Biochemist: How does an antibody grip a surface that mixes greasy side chains, charged groups and exposed backbone, when every polar group it buries must give up water? That is the problem posed by the UPF0250 protein SAMN05660831_01950 from Pseudomonadota.

The target sequence is: MSEEETAFEFPCTFPLKVMGSHDEAFESEVLALVRDHVGEPGEEAIQRRASRNGRYLSLTVTFTATSKAQLDDLYRALNASDRVLMTL

The starting antibody Fv is: VH: QVQLQESGPGLVKPSETLSLTCTVSGFIISKHNWHWVRQAPGKGLEWLGVILKGRHAIYNTPFTSRLTISVDTSKNQFSLKLSSVTAADTAVYYCARFSPLGPNHWGQGTLVTVSS VL: EIVLTQSPDFQSVTPKEKVTITCRASQSVGRYLHWYQQKPDQSPKLLIKHAVELLSGIPSRFSGSGSGTDFTLTINSLEAEDAATYYCQQTYSELDTFGQGTKLEIK

Computed backbone of the complex, before any changes:
């Protein structure tokens, strides 16, 4: 009831973007969550960008999403992490 | 049903502080990211900033010295304060939630006029 | 700062025409480019997310393409209700930006 569902066409290529503190623990946790929900991303599917002042790290992980439920579960797990500041 | 509603004075004097509140229903404010966007009459959209999970604010570069975004979790509200306003700050102000997976949610907008 | 430049600023169009609006980013934004429609006295309405993903309830005559720095919104067979201002937005940076807007009017 709190959010209207969007009609993504599945399967689709989905570019997950997550931001958190610039440290290895953040990256390791995000990649583990991605692996658990959508499978191991290849290195070419992962892009890293530090913020202008180096304070934050953004990870973009591109994968094939197979359903809305799969994405919802992954976003829920990411949002529960204290290391994740923003999901996009 | 998600609803965002801006409220605050429609008229602010130059050099004073513009203060707006967005009341949110349908989401718990501390679990999401909340944006302010403005639009001067006849002009385009200008992103002002965001508050992340009710804790961490990021401001657009021109506004870092004048803009504060804060939350009141007990009222499920978030607020904007813009200090030292001039006529250039006259705009419709929108509060918004940008959703990663679905439609965005925007308030209806409120016009704030900066005038003597 | 990532600057988004739209083209054209304004276009007067005939119903049923194909309309193309472009957005160019000053640096790569990957696919984190979104398109909005805004009608007078209304809040912006998201049409397309991630450059190409049409939202539910948006007519199929709307489509998006591009990645990196060059993006296009296409309206195939324009209808009178499509008269509006269109904005691109990037969310690649923690500092969001919008294009300056493209106003479409119907002849």
């Amino acid at each position: 009831m709190s959010e209207e569902e969007t009609a993504f066409e599945f399967p689709c290529t989905f570019p997950l973007k997550v931001m958190g503190s610039h440290d290895e623990a953040f990256e390791s946790e995000v990649l583990a969550l991605v692996r658990d929900h959508v499978g191991e991303p290849g290195e070419e599917a992962i892009q890293r960008r530090a913020s202008r002042n180096g304070r934050y790290l953004s990870l973009t992980v591109t994968f094939t999403a197979t359903s809305k439920a799969q994405l919802d579960d992954l976003y829920r797990a990411l949002n529960a992490s204290d290391r994740v500041l923003m999901t996009l | 049903q998600v609803q965002l509603q801006e409220s605050g004075p429609g008229l602010v004097k130059p050099s004073e502080t513009l203060s707006l509140t967005c009341t949110v229903s349908g989401f718990i404010i501390s679990k999401h990211n909340w944006h302010w966007v403005r639009q001067a009459p006849g002009k385009g959209l200008e992103w002002l900033g965001v508050i992340l999970k009710g804790r961490h604010a990021i401001y657009n570069t021109p506004f870092t010295s004048r803009l504060t975004i804060s939350v009141d979790t007990s009222k499920n509200q978030f607020s904007l304060k813009l200090s030292s306003v001039t006529a250039a700050d006259t705009a419709v102000y929108y509060c918004a939630r940008f959703s990663p997976l679905g439609p965005n949610h925007w308030g209806q907008g409120t016009l704030v006029t900066v005038s003597s | 700062e990532i600057v988004l430049t739209q083209s054209p600023d304004f276009q007067s169009v005939t119903p049923k025409e194909k309309v193309t609006i472009t957005c160019r980013a000053s640096q790569s934004v990957g696919r984190y480019l979104h398109w909005y429609q805004q009608k007078p006295d209304q809040s912006p309405k998201l049409l397309i997310k991630h450059a190409v993903e049409l939202l539910s309830g948006i007519p199929s005559r709307f489509s998006g393409s591009g990645s990196g720095t060059d993006f296009t919104l296409t309206i195939n067979s324009l209808e009178a209700e499509d008269a509006a201002t269109y904005y691109c937005q990037q969310t690649y940076s923690e500092l969001d930006t919008f294009g300056q807007g493209t106003k479409l009017e119907i002849k």

Structural biologist: Every structure and outcome here is computed, not measured. Numbering runs sequentially along each chain. Binder residues carry a VH or VL label, and the rest belong to the target. Each round is judged against the incumbent, the best design so far.

Biochemist: VH Lys53, in CDR-H2, hydrogen-bonds to the backbone of Asn79 and Val84. If I introduce phenylalanine in its place, does binding go down?

Structural biologist: Yes, predicted binding drops sharply, so lysine stays. No reliable pose emerges, but phenylalanine's inability to donate those bonds is a plausible cause.

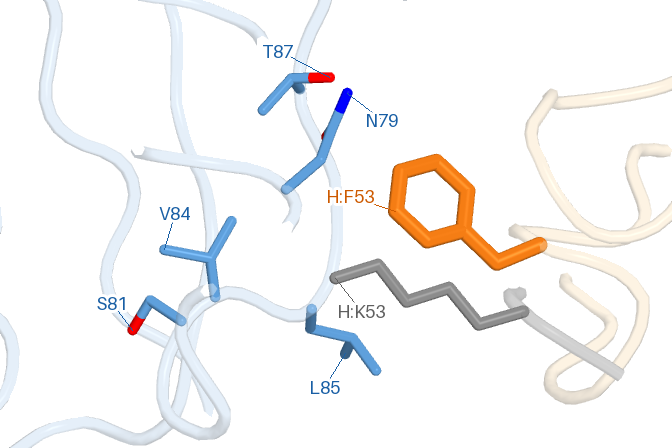
Phenylalanine (new, orange) in place of VH Lys53 (old, gray), with target Asn79, Val84 and Leu85 in blue. The close-ups each come from a single predicted structure, whose polar contacts are dashed; some don't hold up in repeat predictions, and the text doesn't count them.

Biochemist: VL Arg31, in CDR-L1, has no lasting contact. Does isoleucine in its place reduce affinity?

Structural biologist: No, predicted affinity rises greatly, making this the incumbent. Isoleucine rests against Phe14 and Pro15, a nonpolar patch that probably prefers hydrocarbon to charge. The pose also shifts: VH Asn33 gains a hydrogen bond to the Leu85 backbone, while VH Leu101 leaves Phe14 and Leu71.

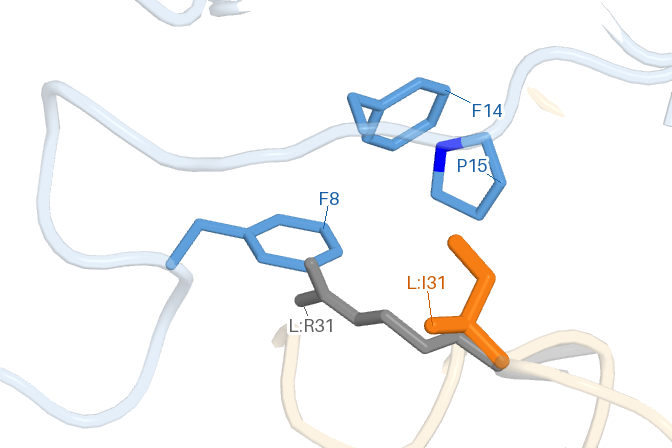
Isoleucine in place of VL Arg31 beside target Phe8, Phe14 and Pro15, with the old binder overlaid on the new pose.

Biochemist: VL Asp96, in CDR-L3, also lacks a steady partner. What would you expect from phenylalanine in its place?

Structural biologist: Expect stronger binding, probably, and the swap is kept. The ring meets Met86 and Leu88, likely covering greasy surface that suits a carboxylate poorly. VL His50 and VL Thr91 now reach Leu88 too.

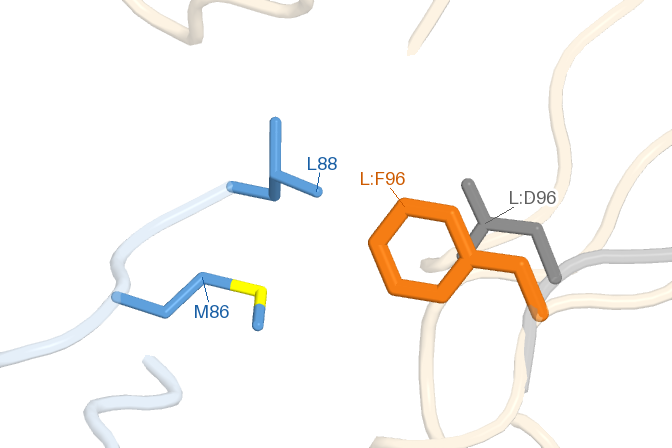
Phenylalanine in place of VL Asp96, with target Met86 and Leu88.

Biochemist: VH Gly54, in CDR-H2, makes no stable contact. Is the variant with aspartate in its place a poorer binder than the incumbent?

Structural biologist: No, it is predicted to be equivalent, and glycine stays. Aspartate touches Leu85, but a charge against hydrocarbon presumably earns little.

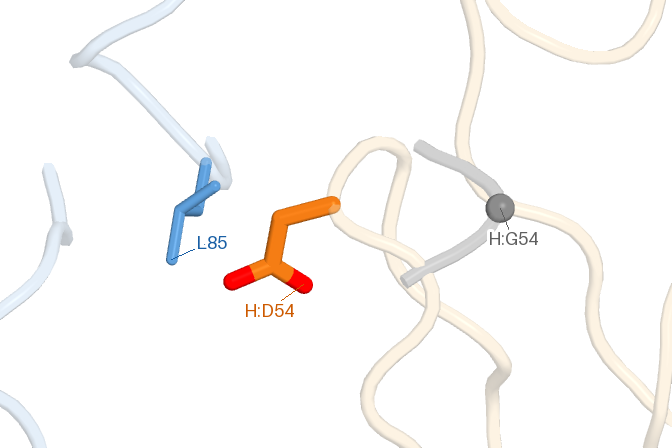
Aspartate in place of VH Gly54 near target Leu85, with the old binder overlaid on the new pose.

Biochemist: I'm thinking about threonine in place of VH Pro100, which lies against Tyr75, Thr87 and Leu88, plus leucine in place of VL Gly30, which has no steady contact. Worth it?

Structural biologist: Probably, yes. A gain is predicted, and both join the incumbent. Threonine keeps those CDR-H3 contacts and adds hydrogen bonds to Asn79 and Thr87, although VH Lys53 loses its bond to Asn79. Leucine reaches Pro15. Either the polar pairing or the added nonpolar cover could be responsible.

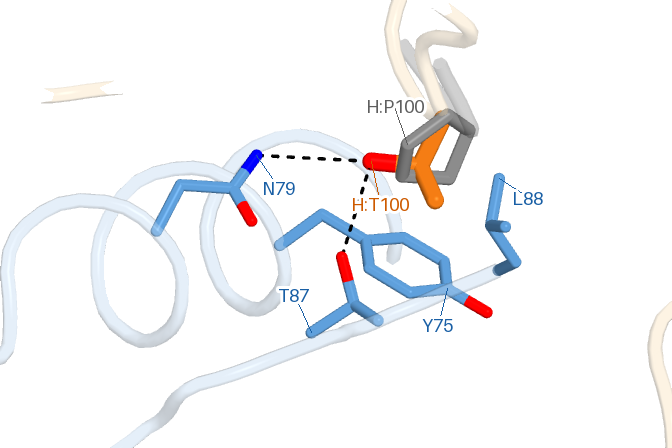
Threonine in place of VH Pro100, with target Tyr75, Asn79, Thr87 and Leu88.

Biochemist: VH His56 leans on the target's Tyr56 and Leu85. If I put tyrosine in its place, does binding go down?

Structural biologist: No, it holds steady in the prediction, and histidine stays. The new ring keeps only Leu85, suggesting that the other contact matters little.

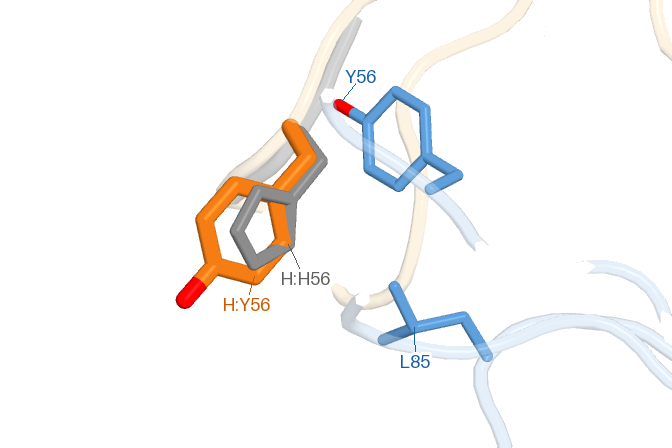
Tyrosine in place of VH His56, with target Tyr56 and Leu85.

Biochemist: VH Phe98 touches Leu88, and VH Thr100 bonds to Asn79 and Thr87. Does tyrosine in place of the first, with leucine in place of the second, reduce affinity?

Structural biologist: Yes, modelled affinity decreases, so neither is kept. Tyrosine loses hold of Leu88, while leucine preserves the packing without the hydrogen bonds. Either loss could explain it.

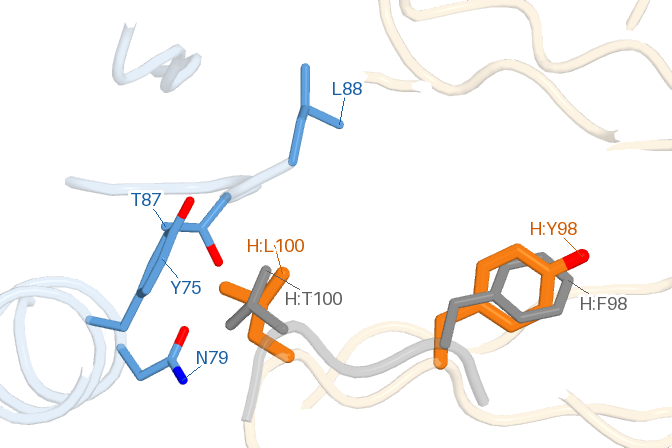
Tyrosine in place of VH Phe98 and leucine in place of VH Thr100, with target Tyr75, Asn79, Thr87 and Leu88.

Biochemist: What would you expect from asparagine alone in place of VH Thr100, given those bonds to Asn79 and Thr87?

Structural biologist: Expect roughly unchanged binding, so threonine remains. Asparagine bonds to Asn79 and the Thr87 backbone while touching Tyr75 and Leu88. Either small polar side chain seems to serve.

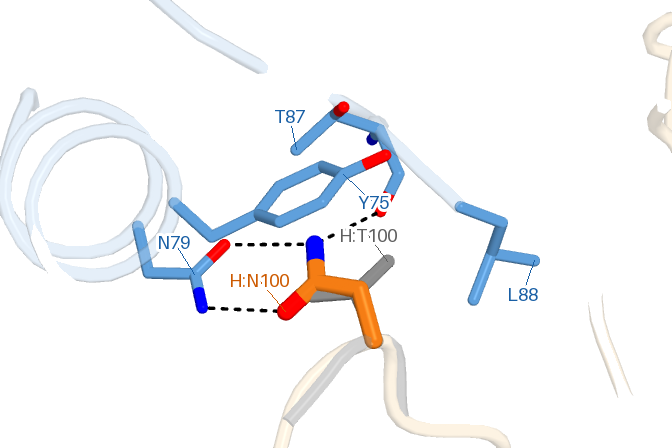
Asparagine in place of VH Thr100, with target Tyr75, Asn79, Thr87 and Leu88.

Biochemist: VH Ile58, in CDR-H2, sits against the target's Tyr56. Does methionine in its place make a poorer binder?

Structural biologist: No, an equivalent one by prediction, and isoleucine stays. Methionine keeps that contact and reaches Met19, though restraining its flexible chain may offset the gain.

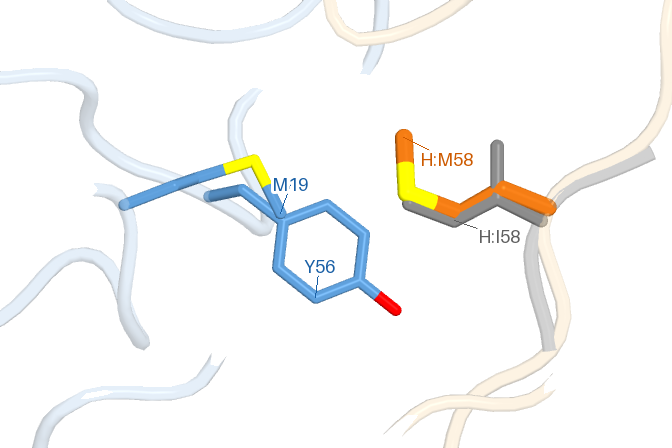
Methionine in place of VH Ile58, with target Met19 and Tyr56.

Biochemist: In CDR-L2, VL Glu53 and VL Leu54 both bond backbone to backbone with Thr6. The glutamate also touches Phe8 and forms a salt bridge with Lys68. Is tryptophan in place of VL Glu53, with asparagine in place of VL Leu54, worth it?

Structural biologist: Probably not; binding is predicted to fall, and the incumbent stands. Tryptophan contacts Phe8, Phe10, Lys68 and Leu71, but asparagine finds no steady partner. The salt bridge and both backbone bonds vanish, which extra bulk apparently cannot repay.

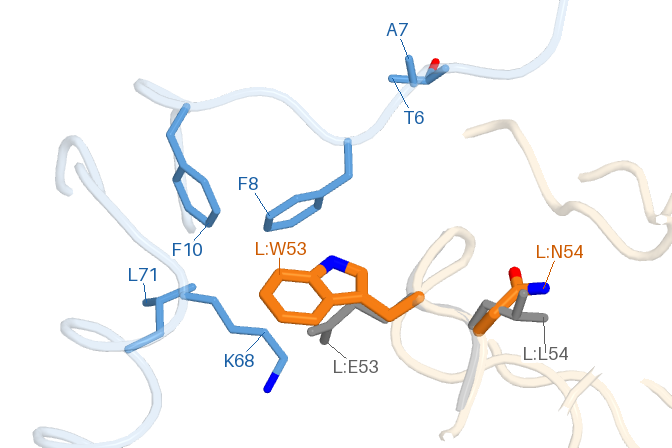
Tryptophan in place of VL Glu53 and asparagine in place of VL Leu54, with target Thr6, Phe8, Phe10, Lys68 and Leu71.

Biochemist: VL Tyr32 bonds to the backbone of Pro15 and Lys17, and VL His50 touches Phe8 and Tyr75. If I put phenylalanine in place of each, does binding go down?

Structural biologist: Yes, computed binding drops, and both are set aside. VL Phe32 lies against Pro15, Lys17 and Leu88 without those bonds, and VL Phe50 keeps only Phe8. The missing hydroxyl is a reasonable suspect, but the pair doesn't isolate it.

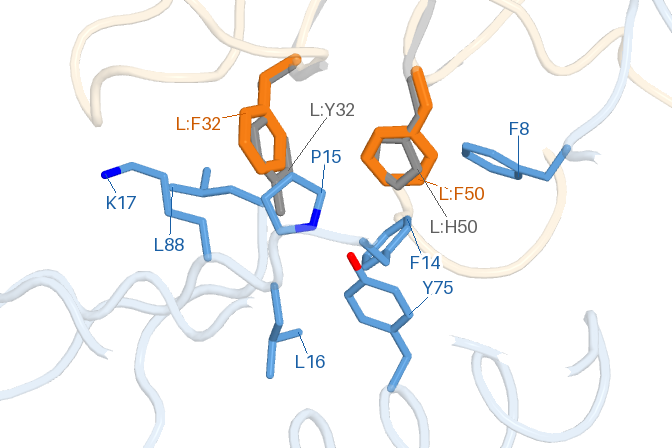
Phenylalanine in place of both VL Tyr32 and VL His50, with target Phe8, Pro15, Lys17, Tyr75 and Leu88.

Biochemist: VH Ser99 grazes Leu88, while VL Ile31 nestles among Phe8, Phe14 and Pro15. Does arginine in place of the serine, with glutamate in place of the isoleucine, reduce affinity?

Structural biologist: Yes, predicted affinity falls steeply, so neither carries forward. The pose moves, arginine has no stable contact, and glutamate only brushes Pro15. A charge probably suits that patch poorly, as the starting VL Arg31 also suggests, though the bulky VH swap may contribute.

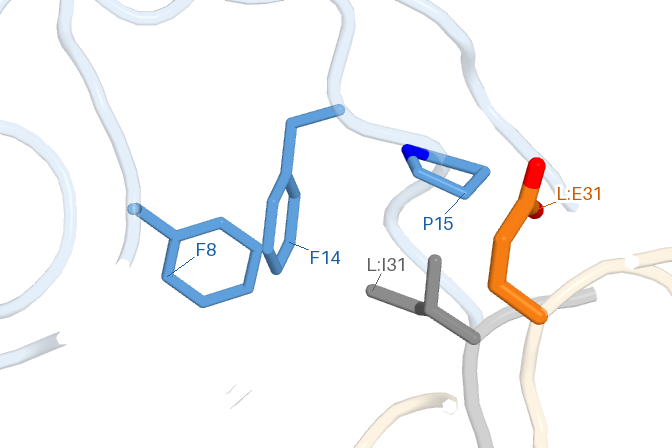
Glutamate in place of VL Ile31, with target Phe8, Phe14 and Pro15.

Biochemist: VH Asn33, in CDR-H1, bonds to the backbone at Leu85, as VL Tyr32 does at Pro15 and Lys17. What would you expect from glycine in place of the asparagine and leucine in place of the tyrosine?

Structural biologist: Expect much weaker binding, so the incumbent holds. Glycine loses contact, leucine still touches Pro15 and Lys17, and the pose shifts. Losing backbone anchors from both chains is the likely reason, with each swap's share unknown.

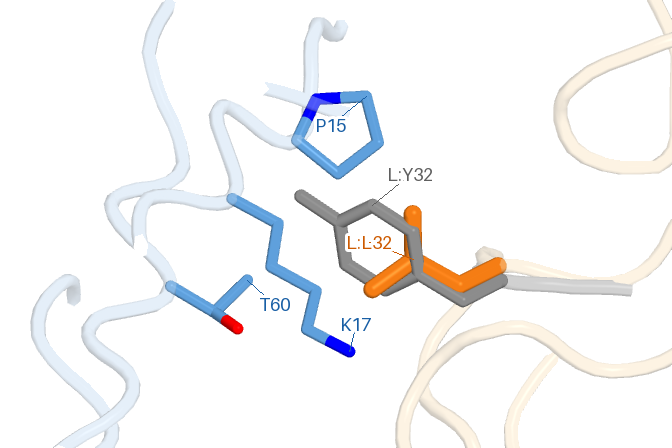
Leucine in place of VL Tyr32 near target Pro15, Lys17 and Thr60, with the old binder overlaid on the new pose.

Biochemist: VL Leu54 pairs with Thr6 through its backbone. Does isoleucine in its place give a poorer binder?

Structural biologist: No, the two are modelled as equivalent, and leucine stays. The backbone bond survives, and an added side-chain contact with Thr6 seems to offer little.

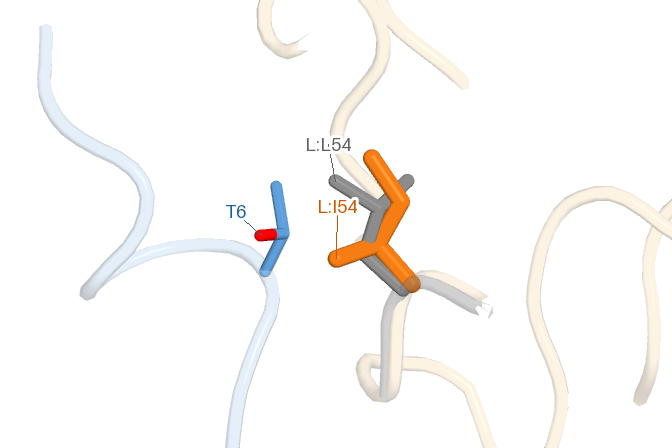
Isoleucine in place of VL Leu54, with target Thr6.

Biochemist: VL Val52 pairs backbones with Ala7 and touches it and Phe8. VL Tyr92 lies along Lys17, bonding to it through its own backbone. Is threonine in place of the valine, with aspartate in place of the tyrosine, worth it?

Structural biologist: Probably not; weaker binding is predicted, and neither is adopted. Threonine bonds to the Thr6 backbone but loses Phe8 and the Ala7 pairing. Aspartate forms salt bridges with Lys17 and Arg49, while VL Thr91 leaves Leu88. The new polar pairs may not cover the cost of shedding water and losing those contacts.

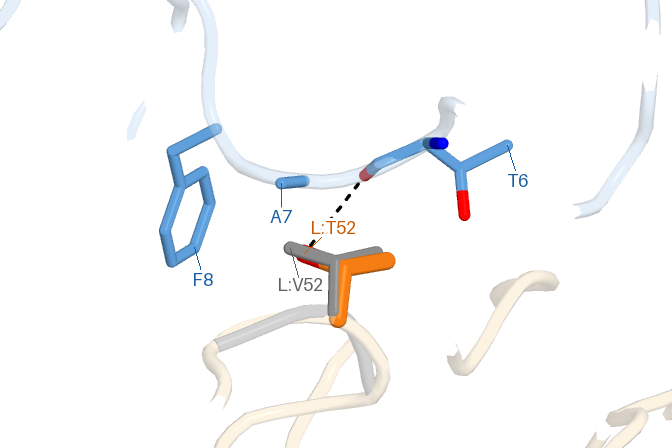
Threonine in place of VL Val52, with target Thr6, Ala7 and Phe8.

Biochemist: Which design ranks highest overall?

Structural biologist: The one with leucine in place of VL Gly30, isoleucine in place of VL Arg31, phenylalanine in place of VL Asp96 and threonine in place of VH Pro100. It is predicted to bind far better than the start, with a confidently modelled interface.

Its sequence is: VH: QVQLQESGPGLVKPSETLSLTCTVSGFIISKHNWHWVRQAPGKGLEWLGVILKGRHAIYNTPFTSRLTISVDTSKNQFSLKLSSVTAADTAVYYCARFSTLGPNHWGQGTLVTVSS VL: EIVLTQSPDFQSVTPKEKVTITCRASQSVLIYLHWYQQKPDQSPKLLIKHAVELLSGIPSRFSGSGSGTDFTLTINSLEAEDAATYYCQQTYSELFTFGQGTKLEIK

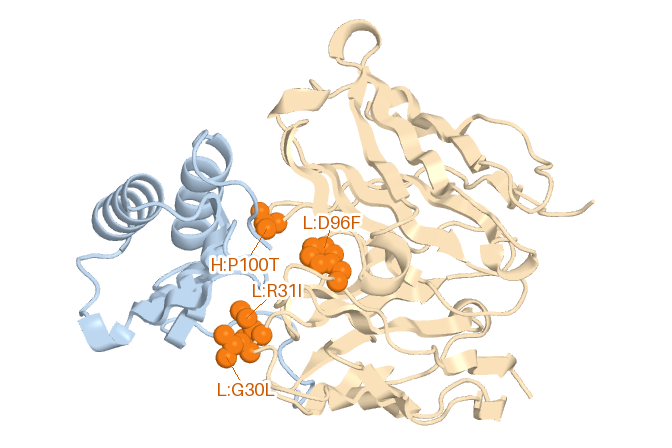
The whole final complex, with the target pale blue, the binder pale orange and side chains that differ from the start as orange spheres.

Biochemist: So what does this target want from a binder?

Structural biologist: The predictions most clearly favor nonpolar side chains at VL 31, against Phe8, Phe14 and Pro15, and at VL 96, against Met86 and Leu88, along with lysine at VH 53 to reach the Val84 backbone.

With less certainty, because the swaps come in pairs, they favor a small hydrogen-bonding residue at VH 100, leucine at VL 30, and the backbone anchors VL Tyr32 and VH Asn33. The same goes for preserving CDR-L2's pairing with Thr6 and Ala7, and the salt bridge from VL Glu53 to Lys68.

VH 54, VH 56 and VH 58 tolerate the swaps tried, without gain. The predictions argue against putting charge at VL 31 or VL 96, and against trading hydrogen bonds to the target's backbone for greasy bulk.